User: How can a nanobody grip a patch of helix and strand where greasy side chains lie among acids and lysines? That is the problem posed by this site on a nuclear transport factor 2 family protein from Alphaproteobacteria.

Target: MSETSDQNKANTVEFFMKVFNEGDVGLIGDLLSPDYKYNGQPSSVKDNAGWVQALRSEFSGLVFTIEAILAEDDKVALRWRMTAPANSAGGAGYVTATNILSFVGGQAISNDQTPQKPEWTPL

Starting nanobody: QVQLVESGGGLVQPGGSLRLSCAASRSISNFIYVGWYRQAPGKERESVASHTTYRGAKYADSVKGRFTISRDNAKNTVYLQMNSLKPEDTAVYYCTTLDGDEDSQSWGQGTQVTVSS

Here is the predicted structure of the unmutated complex.
Amino acid sequence: MSETSDQNKANTVEFFMKVFNEGDVGLIGDLLSPDYKYNGQPSSVKDNAGWVQALRSEFSGLVFTIEAILAEDDKVALRWRMTAPANSAGGAGYVTATNILSFVGGQAISNDQTPQKPEWTPL
Amino acid sequence: QVQLVESGGGLVQPGGSLRLSCAASRSISNFIYVGWYRQAPGKERESVASHTTYRGAKYADSVKGRFTISRDNAKNTVYLQMNSLKPEDTAVYYCTTLDGDEDSQSWGQGTQVTVSS
């Protein structure tokens, strides 16, 4: 287990906690490579920031929790849960997904999420 | 998984201060993320303050300048100092952590803060 793997794990945690839960979209350029792809599709820093802001607007009060996270070599794998109050999809609920990220130089170059469109589960 | 126990909540008058503690069941020196969240009645849980190893402390706009996150590694404890408290700070406060060796994020059970005359 390299120091690089530990740093990749920390950067993943920072992305989910600071960007999503706290809305700090200014960090995206530090955390994602210019070549970053989400589920095989290029996603620029600006595109990702827009998506995060849209998500936070649709799910006001959202909270991501990391349920499991592992890092080895250039990869980080995690499972997360996002809970949110009543929103346009219905009453309070949650979604879960898993992601496999690959890193170069401490920045994510790819992020493969399953399911790509997590299904809302009402509380 | 780390066990977390919050304490230090209570009833306080507006303008008062409280210090919340979050005692961890093991060393906190490797924590890569520490956060304080709160949940008021009828509202959802929200981030209040956080600290990460590489980017330091961050605060919600509603508490900036009044709240300070800190930690004491020798005591395995994270703190939230809350000054100039307002009725809208009334909530259950939760701490959460993830260290570099953990598989998962840990949450405490919460401590009640009530700001009322």

Model: It has to cover nonpolar surface while finding partners for the polar groups it buries. Every structure and binding effect discussed here is computed, not measured. Numbering runs sequentially along each chain, with no antibody scheme. Each mutant is built on and compared with the template, meaning the best design so far.

User: What is the verdict on Ser50 to Glu?

Model: Strongly detrimental in the prediction, with no reliable bound structure. The binder's Ser50, in CDR2, hydrogen bonds to target Lys18 and Glu22. Glutamate probably crowds this spot and sets a negative charge against Glu22. The template stays.

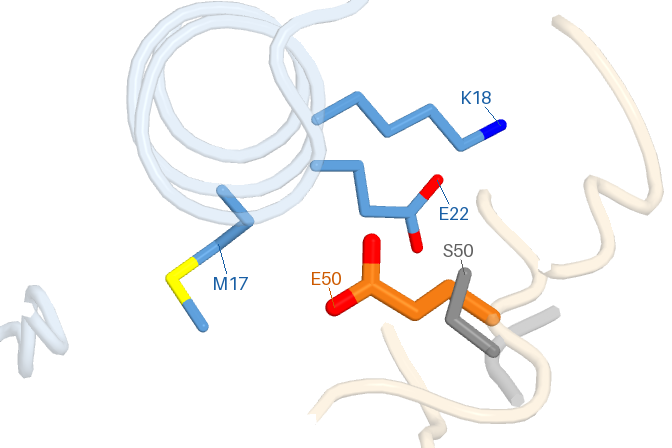
Ser50 to Glu near target Met17, Lys18 and Glu22, with the old side chain gray, the new one orange and target residues blue. Only one of the repeated predictions is pictured each time, with dashes for its possible hydrogen bonds; some don't hold up in repeat predictions, and the text doesn't count them.

User: Is Thr52 to Val with Ser104 to Lys beneficial, detrimental or neutral?

Model: Beneficial, as modelled, and both edits enter the template. In CDR2, Thr52 hydrogen bonds to target Glu14 and touches Lys18. Valine gives up that bond and rests against target Ala10 and Glu14, plausibly suiting the helix's nonpolar surface. In CDR3, Lys104 touches target Glu67 as serine does, without a salt bridge. The binder's framework Glu44 also gains hydrogen bonds to target Ser60 and Gly61. Neither edit can be credited alone.

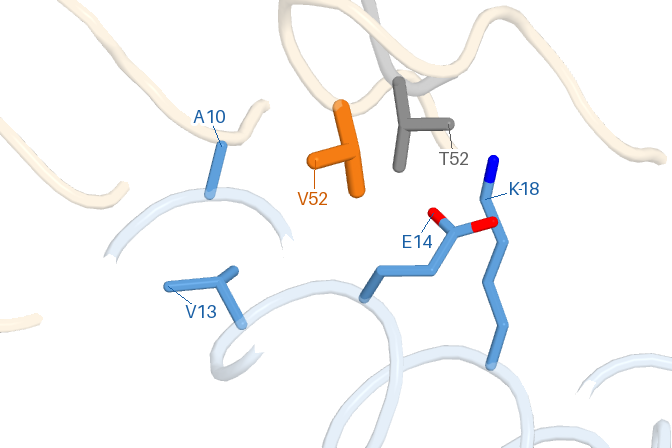
Thr52 to Val with target Ala10, Val13, Glu14 and Lys18.

User: If we swap in Asp103 to Asn, does the binder hold on any differently?

Model: Yes, it is predicted to hold on better, and Asn103 joins the template. This CDR3 residue trades a salt bridge with target Lys9 for a hydrogen bond, keeps its backbone pairing with target Ile69, and adds contact with target Leu70. A neutral amide may be easier than a charge to settle beside those greasy residues.

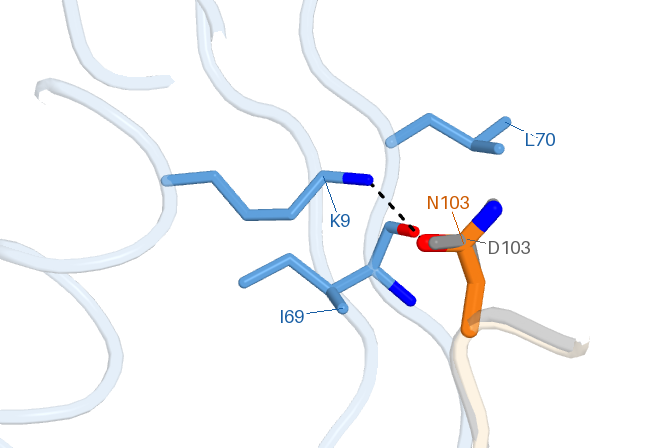
Asp103 to Asn with target Lys9, Ile69 and Leu70.

User: Would Gln105 to Ile hurt the binder's grip?

Model: Yes, predicted binding weakens sharply and no credible complex emerges, so the template keeps glutamine. Gln105, in CDR3, lies against target Met17, Thr65 and Ile66, and hydrogen bonds to the Ile66 backbone through both its own backbone and its side chain. Isoleucine cannot make the side-chain bond, which likely matters.

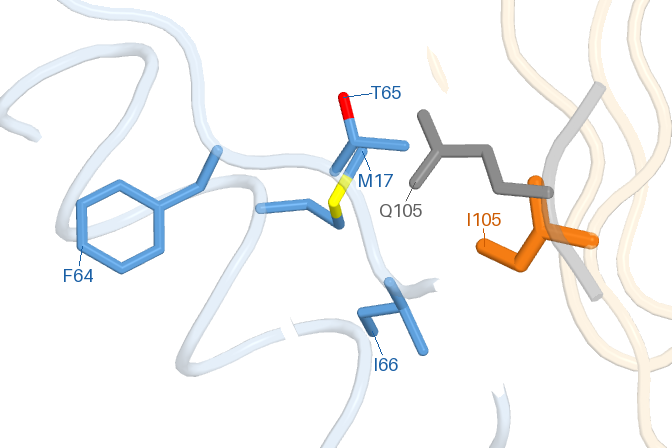
Gln105 to Ile with target Met17, Phe64, Thr65 and Ile66.

User: Do Tyr54 to Val, Lys58 to Leu and Leu98 to Phe together make the binder stickier?

Model: No, it is expected to be far less sticky, with no dependable placement, and the edits are dropped. In the template's CDR2, Tyr54 covers target Asp6 and Gln7, and Lys58 forms a salt bridge with target Glu22. In CDR3, Leu98 nestles against target Ile66 and Ile69. Lost coverage, lost charge or an oversized ring could each be responsible.

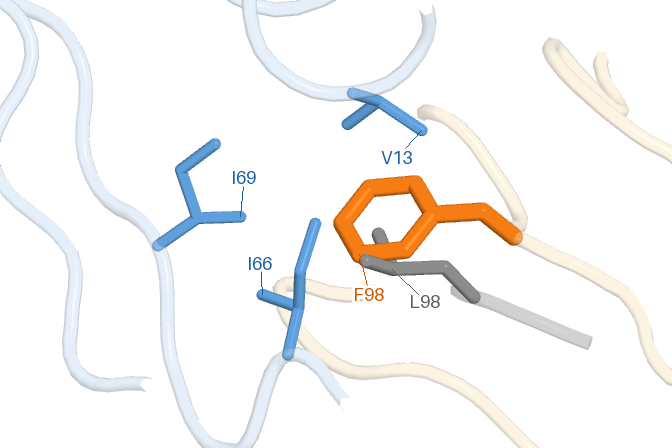
Leu98 to Phe with target Val13, Ile66 and Ile69.

User: And the verdict on Gln105 to Leu?

Model: Predicted to be severely detrimental, again without a trustworthy complex, so the template stands. Leucine branches farther from the backbone than isoleucine yet also fails, which points toward the missing amide and its bond to target Ile66.

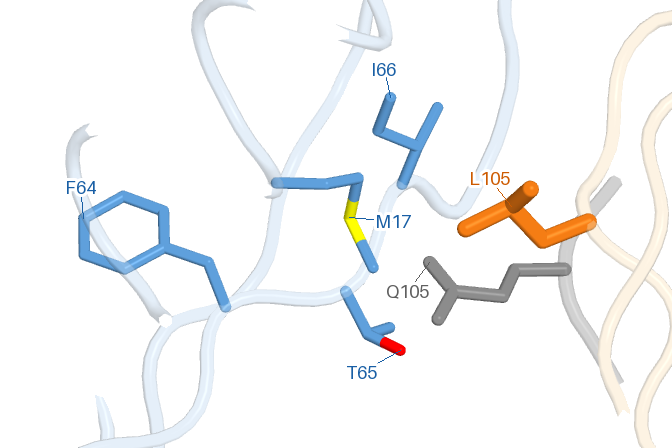
Gln105 to Leu with target Met17, Phe64, Thr65 and Ile66.

User: Which label fits Val52 to Thr with Gly100 to Lys: beneficial, detrimental or neutral?

Model: Detrimental, by the calculation, and neither is kept. Thr52 regains its hydrogen bond to target Glu14 but leaves target Ala10 and Val13. In CDR3, where glycine only grazes target Lys9, Lys100 bonds to it through the backbone and forms a salt bridge with target Asp6. Meanwhile, the binder's Tyr54 loses contact with that aspartate. The new polar bonds apparently fail to repay the lost packing, though the edits' effects cannot be separated.

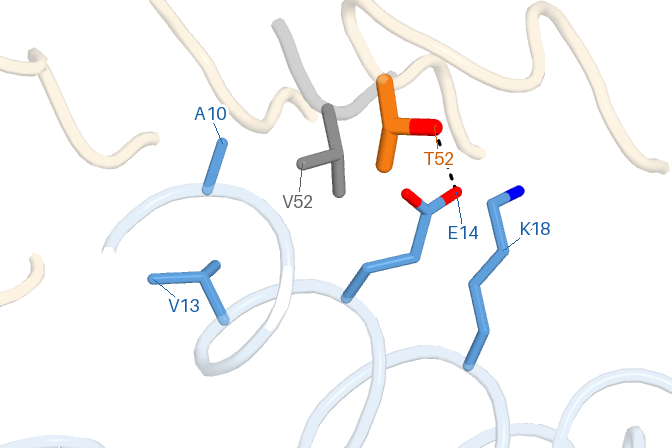
Val52 to Thr with target Ala10, Val13, Glu14 and Lys18.

User: With Ile32 to Leu, does the hold on the target change?

Model: Not really; the predicted hold is about the same, and the template keeps isoleucine. In CDR1, Ile32 touches target Lys9, Ala10 and Val13, while leucine reaches only Lys9. The lost contacts seem to contribute little.

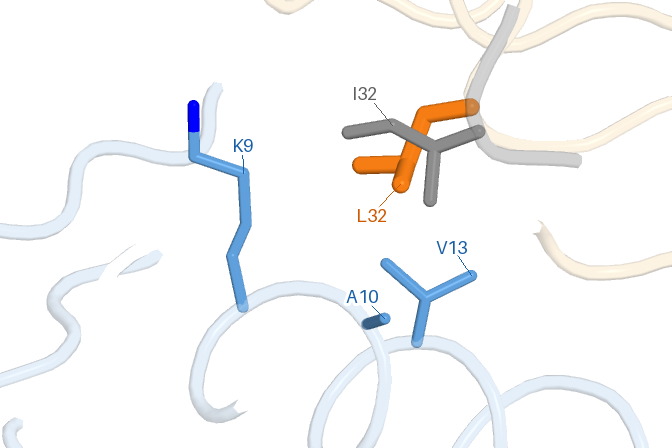
Ile32 to Leu with target Lys9, Ala10 and Val13.

User: Would Ser50 to Leu weaken the grip?

Model: Yes, greatly, in the model, so serine stays. Leucine presses against target Lys18 and Glu22 but cannot replace serine's hydrogen bond to Glu22. The binder's framework Trp107 also loses its bond to target Thr65. Since glutamate fails here too, the position appears to need a small hydrogen bond donor.

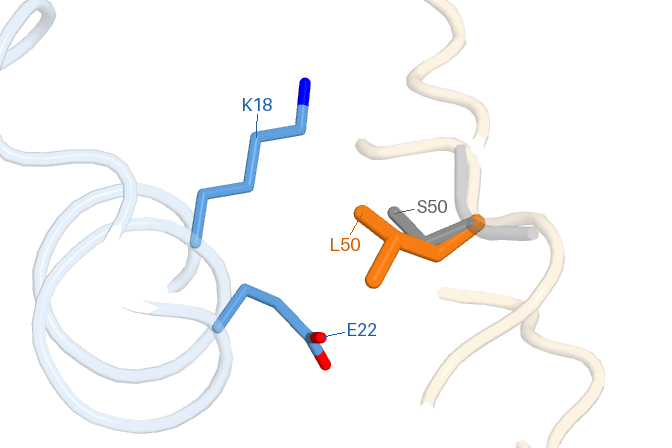
Ser50 to Leu with target Lys18 and Glu22.

User: Does Val52 to Pro with Leu98 to Pro make it stickier?

Model: No, far less sticky by prediction, with no convincing binding position, and the template is unchanged. The binder's Val52 normally fits against the target helix, and its Leu98 against target Ile66 and Ile69. Proline removes a backbone hydrogen bond donor and restricts the chain, so either edit could distort its loop.

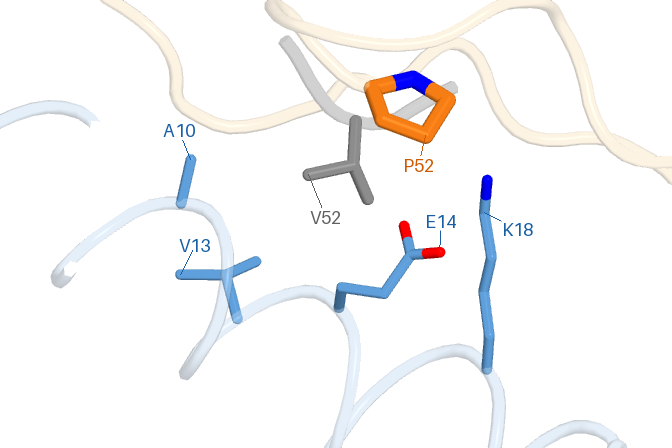
Val52 to Pro, with the mutant laid onto the template's pose, near target Ala10, Val13, Glu14 and Lys18.

User: What is the verdict on Val52 to Tyr with Arg55 to Met?

Model: Heavily detrimental, as computed; no reliable complex forms and both are discarded. Tyrosine may be too large for valine's place against the helix. Methionine also forfeits what Arg55 offers from CDR2: a hydrogen bond to target Asn11 and salt bridges with target Glu14 and Asp30. Either change might account for the result.

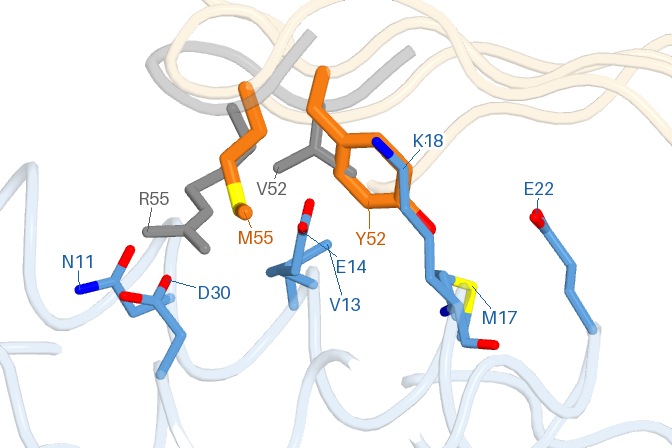
Arg55 to Met and Val52 to Tyr, with the mutant laid onto the template's pose, near target Asn11, Val13, Glu14, Met17, Lys18, Glu22 and Asp30.

User: Beneficial, detrimental or neutral: Val52 to Thr with Gln105 to Leu?

Model: Predicted to be very detrimental, with no settled bound structure, so the template remains. Leu105, unable to offer a side-chain bond to target Ile66, already fails alone. This mutant shows only that Thr52 does not rescue it.

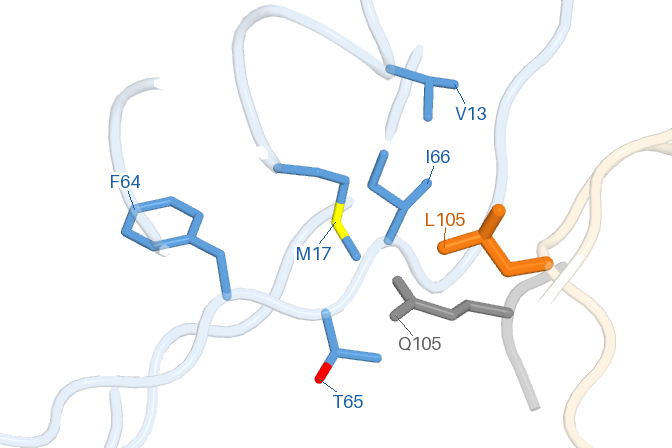
Gln105 to Leu with target Val13, Met17, Phe64, Thr65 and Ile66.

User: If we swap in Arg55 to His, Gly56 to Ser and Lys58 to Arg, does it hold on differently?

Model: Yes, the modelled hold improves, and all three CDR2 edits enter the template. His55 keeps the hydrogen bond to target Asn11 and the contact with target Glu14, but drops arginine's salt bridges. Ser56 preserves glycine's backbone bond to target Lys18. Arg58 forms its salt bridge with target Asp24 where lysine pairs with Glu22, despite lying near the like charge of Lys18. These contacts do not clearly explain the gain, and no edit is isolated.

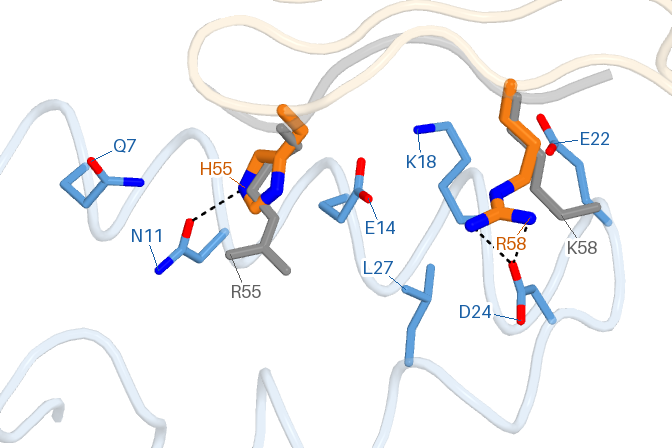
Arg55 to His and Lys58 to Arg with target Gln7, Asn11, Glu14, Lys18, Glu22, Asp24 and Leu27.

User: Would Val52 to Ala, Tyr54 to Glu and His55 to Tyr hurt the grip?

Model: Yes, binding is expected to fall steeply, and none is kept. Ala52 loses target Ala10 and Val13 and scarcely reaches Glu14. Glu54 retains target Gln7 but loses Asp6 and Ala10, bringing a negative charge to an acidic neighborhood. Tyr55 still bonds to target Asn11. Thinner coverage of the helix is a plausible cause, though the blame cannot be divided.

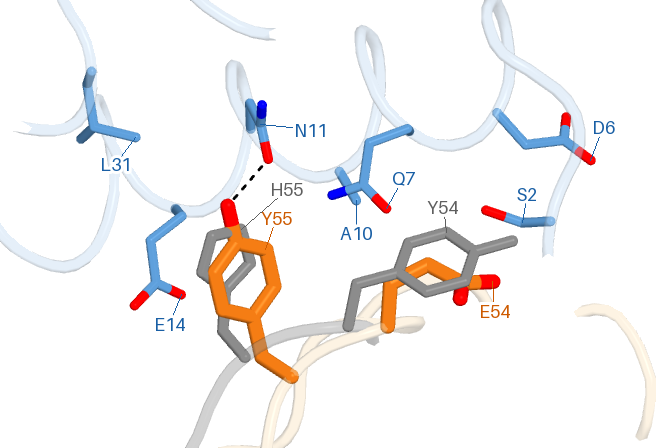
His55 to Tyr and Tyr54 to Glu with target Ser2, Asp6, Gln7, Ala10, Asn11, Glu14 and Leu31.

User: Does Lys104 to Tyr make the binder stickier?

Model: No, less sticky in the prediction, so lysine stays. Both side chains merely brush target Ile66 and Glu67, so direct contacts do not explain the drop. Lysine's charge may help at a distance, near that glutamate.

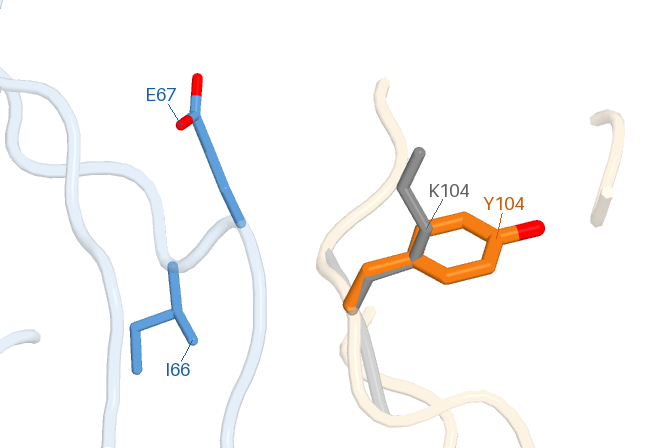
Lys104 to Tyr with target Ile66 and Glu67.

User: Your verdict on Thr53 to Met with Gln105 to Arg?

Model: Strongly detrimental in the model, and the template stands. The binder sits differently altogether. Thr53, in CDR2, only skims target Ala10, whereas Met53 meets target Phe59, Val95 and Trp120. Arg105 abandons target Ile66 for a salt bridge with target Glu58. A long, charged side chain may not fit glutamine's niche, although methionine could also drive the move.

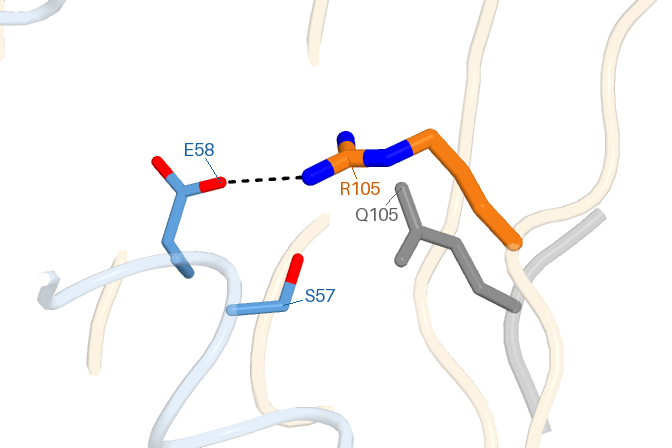
Gln105 to Arg, with the old binder laid onto the new pose, near target Ser57 and Glu58.

User: Choose a label for Tyr33 to Leu, Tyr54 to Asn and Leu98 to Val: beneficial, detrimental or neutral.

Model: Detrimental, as predicted, and the edits are set aside. In CDR1, Leu33 keeps tyrosine's contacts with target Val13 and Met17. Asn54 hydrogen bonds to target Gln7 but no longer covers Asp6 or Ala10. Val98 loses target Ile66 and hardly reaches Ile69. All three side chains shrink, so looser packing is a reasonable reading of their joint effect.

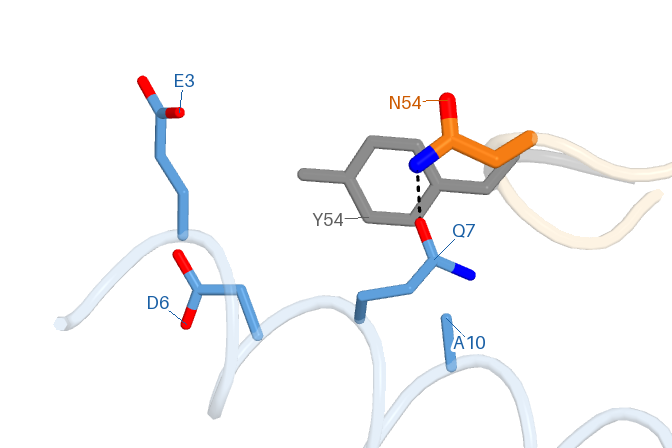
Tyr54 to Asn with target Glu3, Asp6, Gln7 and Ala10.

User: If we swap in Gln105 to Tyr, does the hold change?

Model: Yes, it is predicted to lose much of its hold, so glutamine stays. Tyrosine still lies against target Met17, Thr65 and Ile66, but the hydrogen bonds to the Ile66 backbone vanish. The binder's Asn103 also loses its backbone-to-backbone pairing with target Ile69, and its Trp107 loses the bond to Thr65. The ring seems to disturb how CDR3 lines up along the target strand.

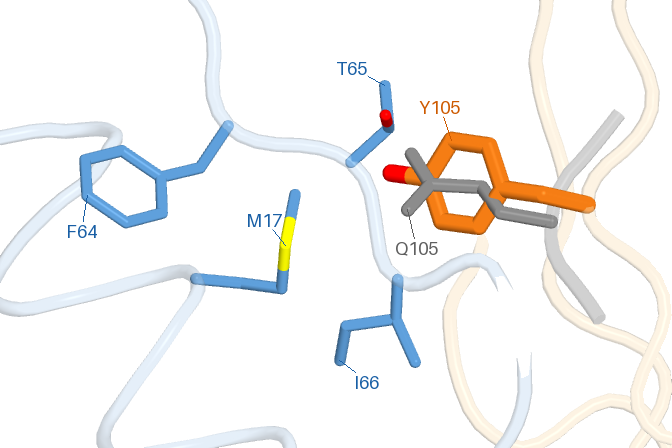
Gln105 to Tyr with target Met17, Phe64, Thr65 and Ile66.

User: Which design comes out best overall?

Model: The template carrying Thr52 to Val, Arg55 to His, Gly56 to Ser, Lys58 to Arg, Asp103 to Asn and Ser104 to Lys. Its predicted binding is far better than the starting nanobody's, and its interface is modelled with confidence.

Best design: QVQLVESGGGLVQPGGSLRLSCAASRSISNFIYVGWYRQAPGKERESVASHVTYHSARYADSVKGRFTISRDNAKNTVYLQMNSLKPEDTAVYYCTTLDGDENKQSWGQGTQVTVSS

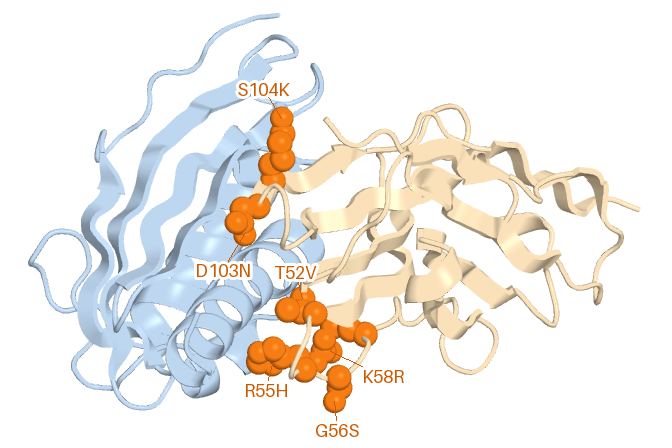
The whole final complex, with the target pale blue, the binder pale orange and side chains that differ from the start as orange spheres.

User: So what does this target want from a binder?

Model: The predictions favor a CDR3 that pairs with the target backbone at Ile66 and Ile69. The binder's Gln105 is central, probably because its amide both fits and bonds there. At binder position 103 they prefer neutral asparagine to aspartate, and at 104 lysine to tyrosine. They also favor a small donor, Ser50, facing target Glu22.

Evidence from combined edits is less certain. It supports the binder's compact, nonpolar Val52 and broad Tyr54 against the target helix, Leu98 against the strand's isoleucines, His55 bonding to target Asn11, and positive Arg58 near target Asp24. Binder position 32 accepts isoleucine or leucine.

The predictions argue against replacing Gln105, putting bulk or negative charge at binder position 50, and combinations that add prolines or shrink the packing side chains. An extra salt bridge is no guarantee of better predicted binding.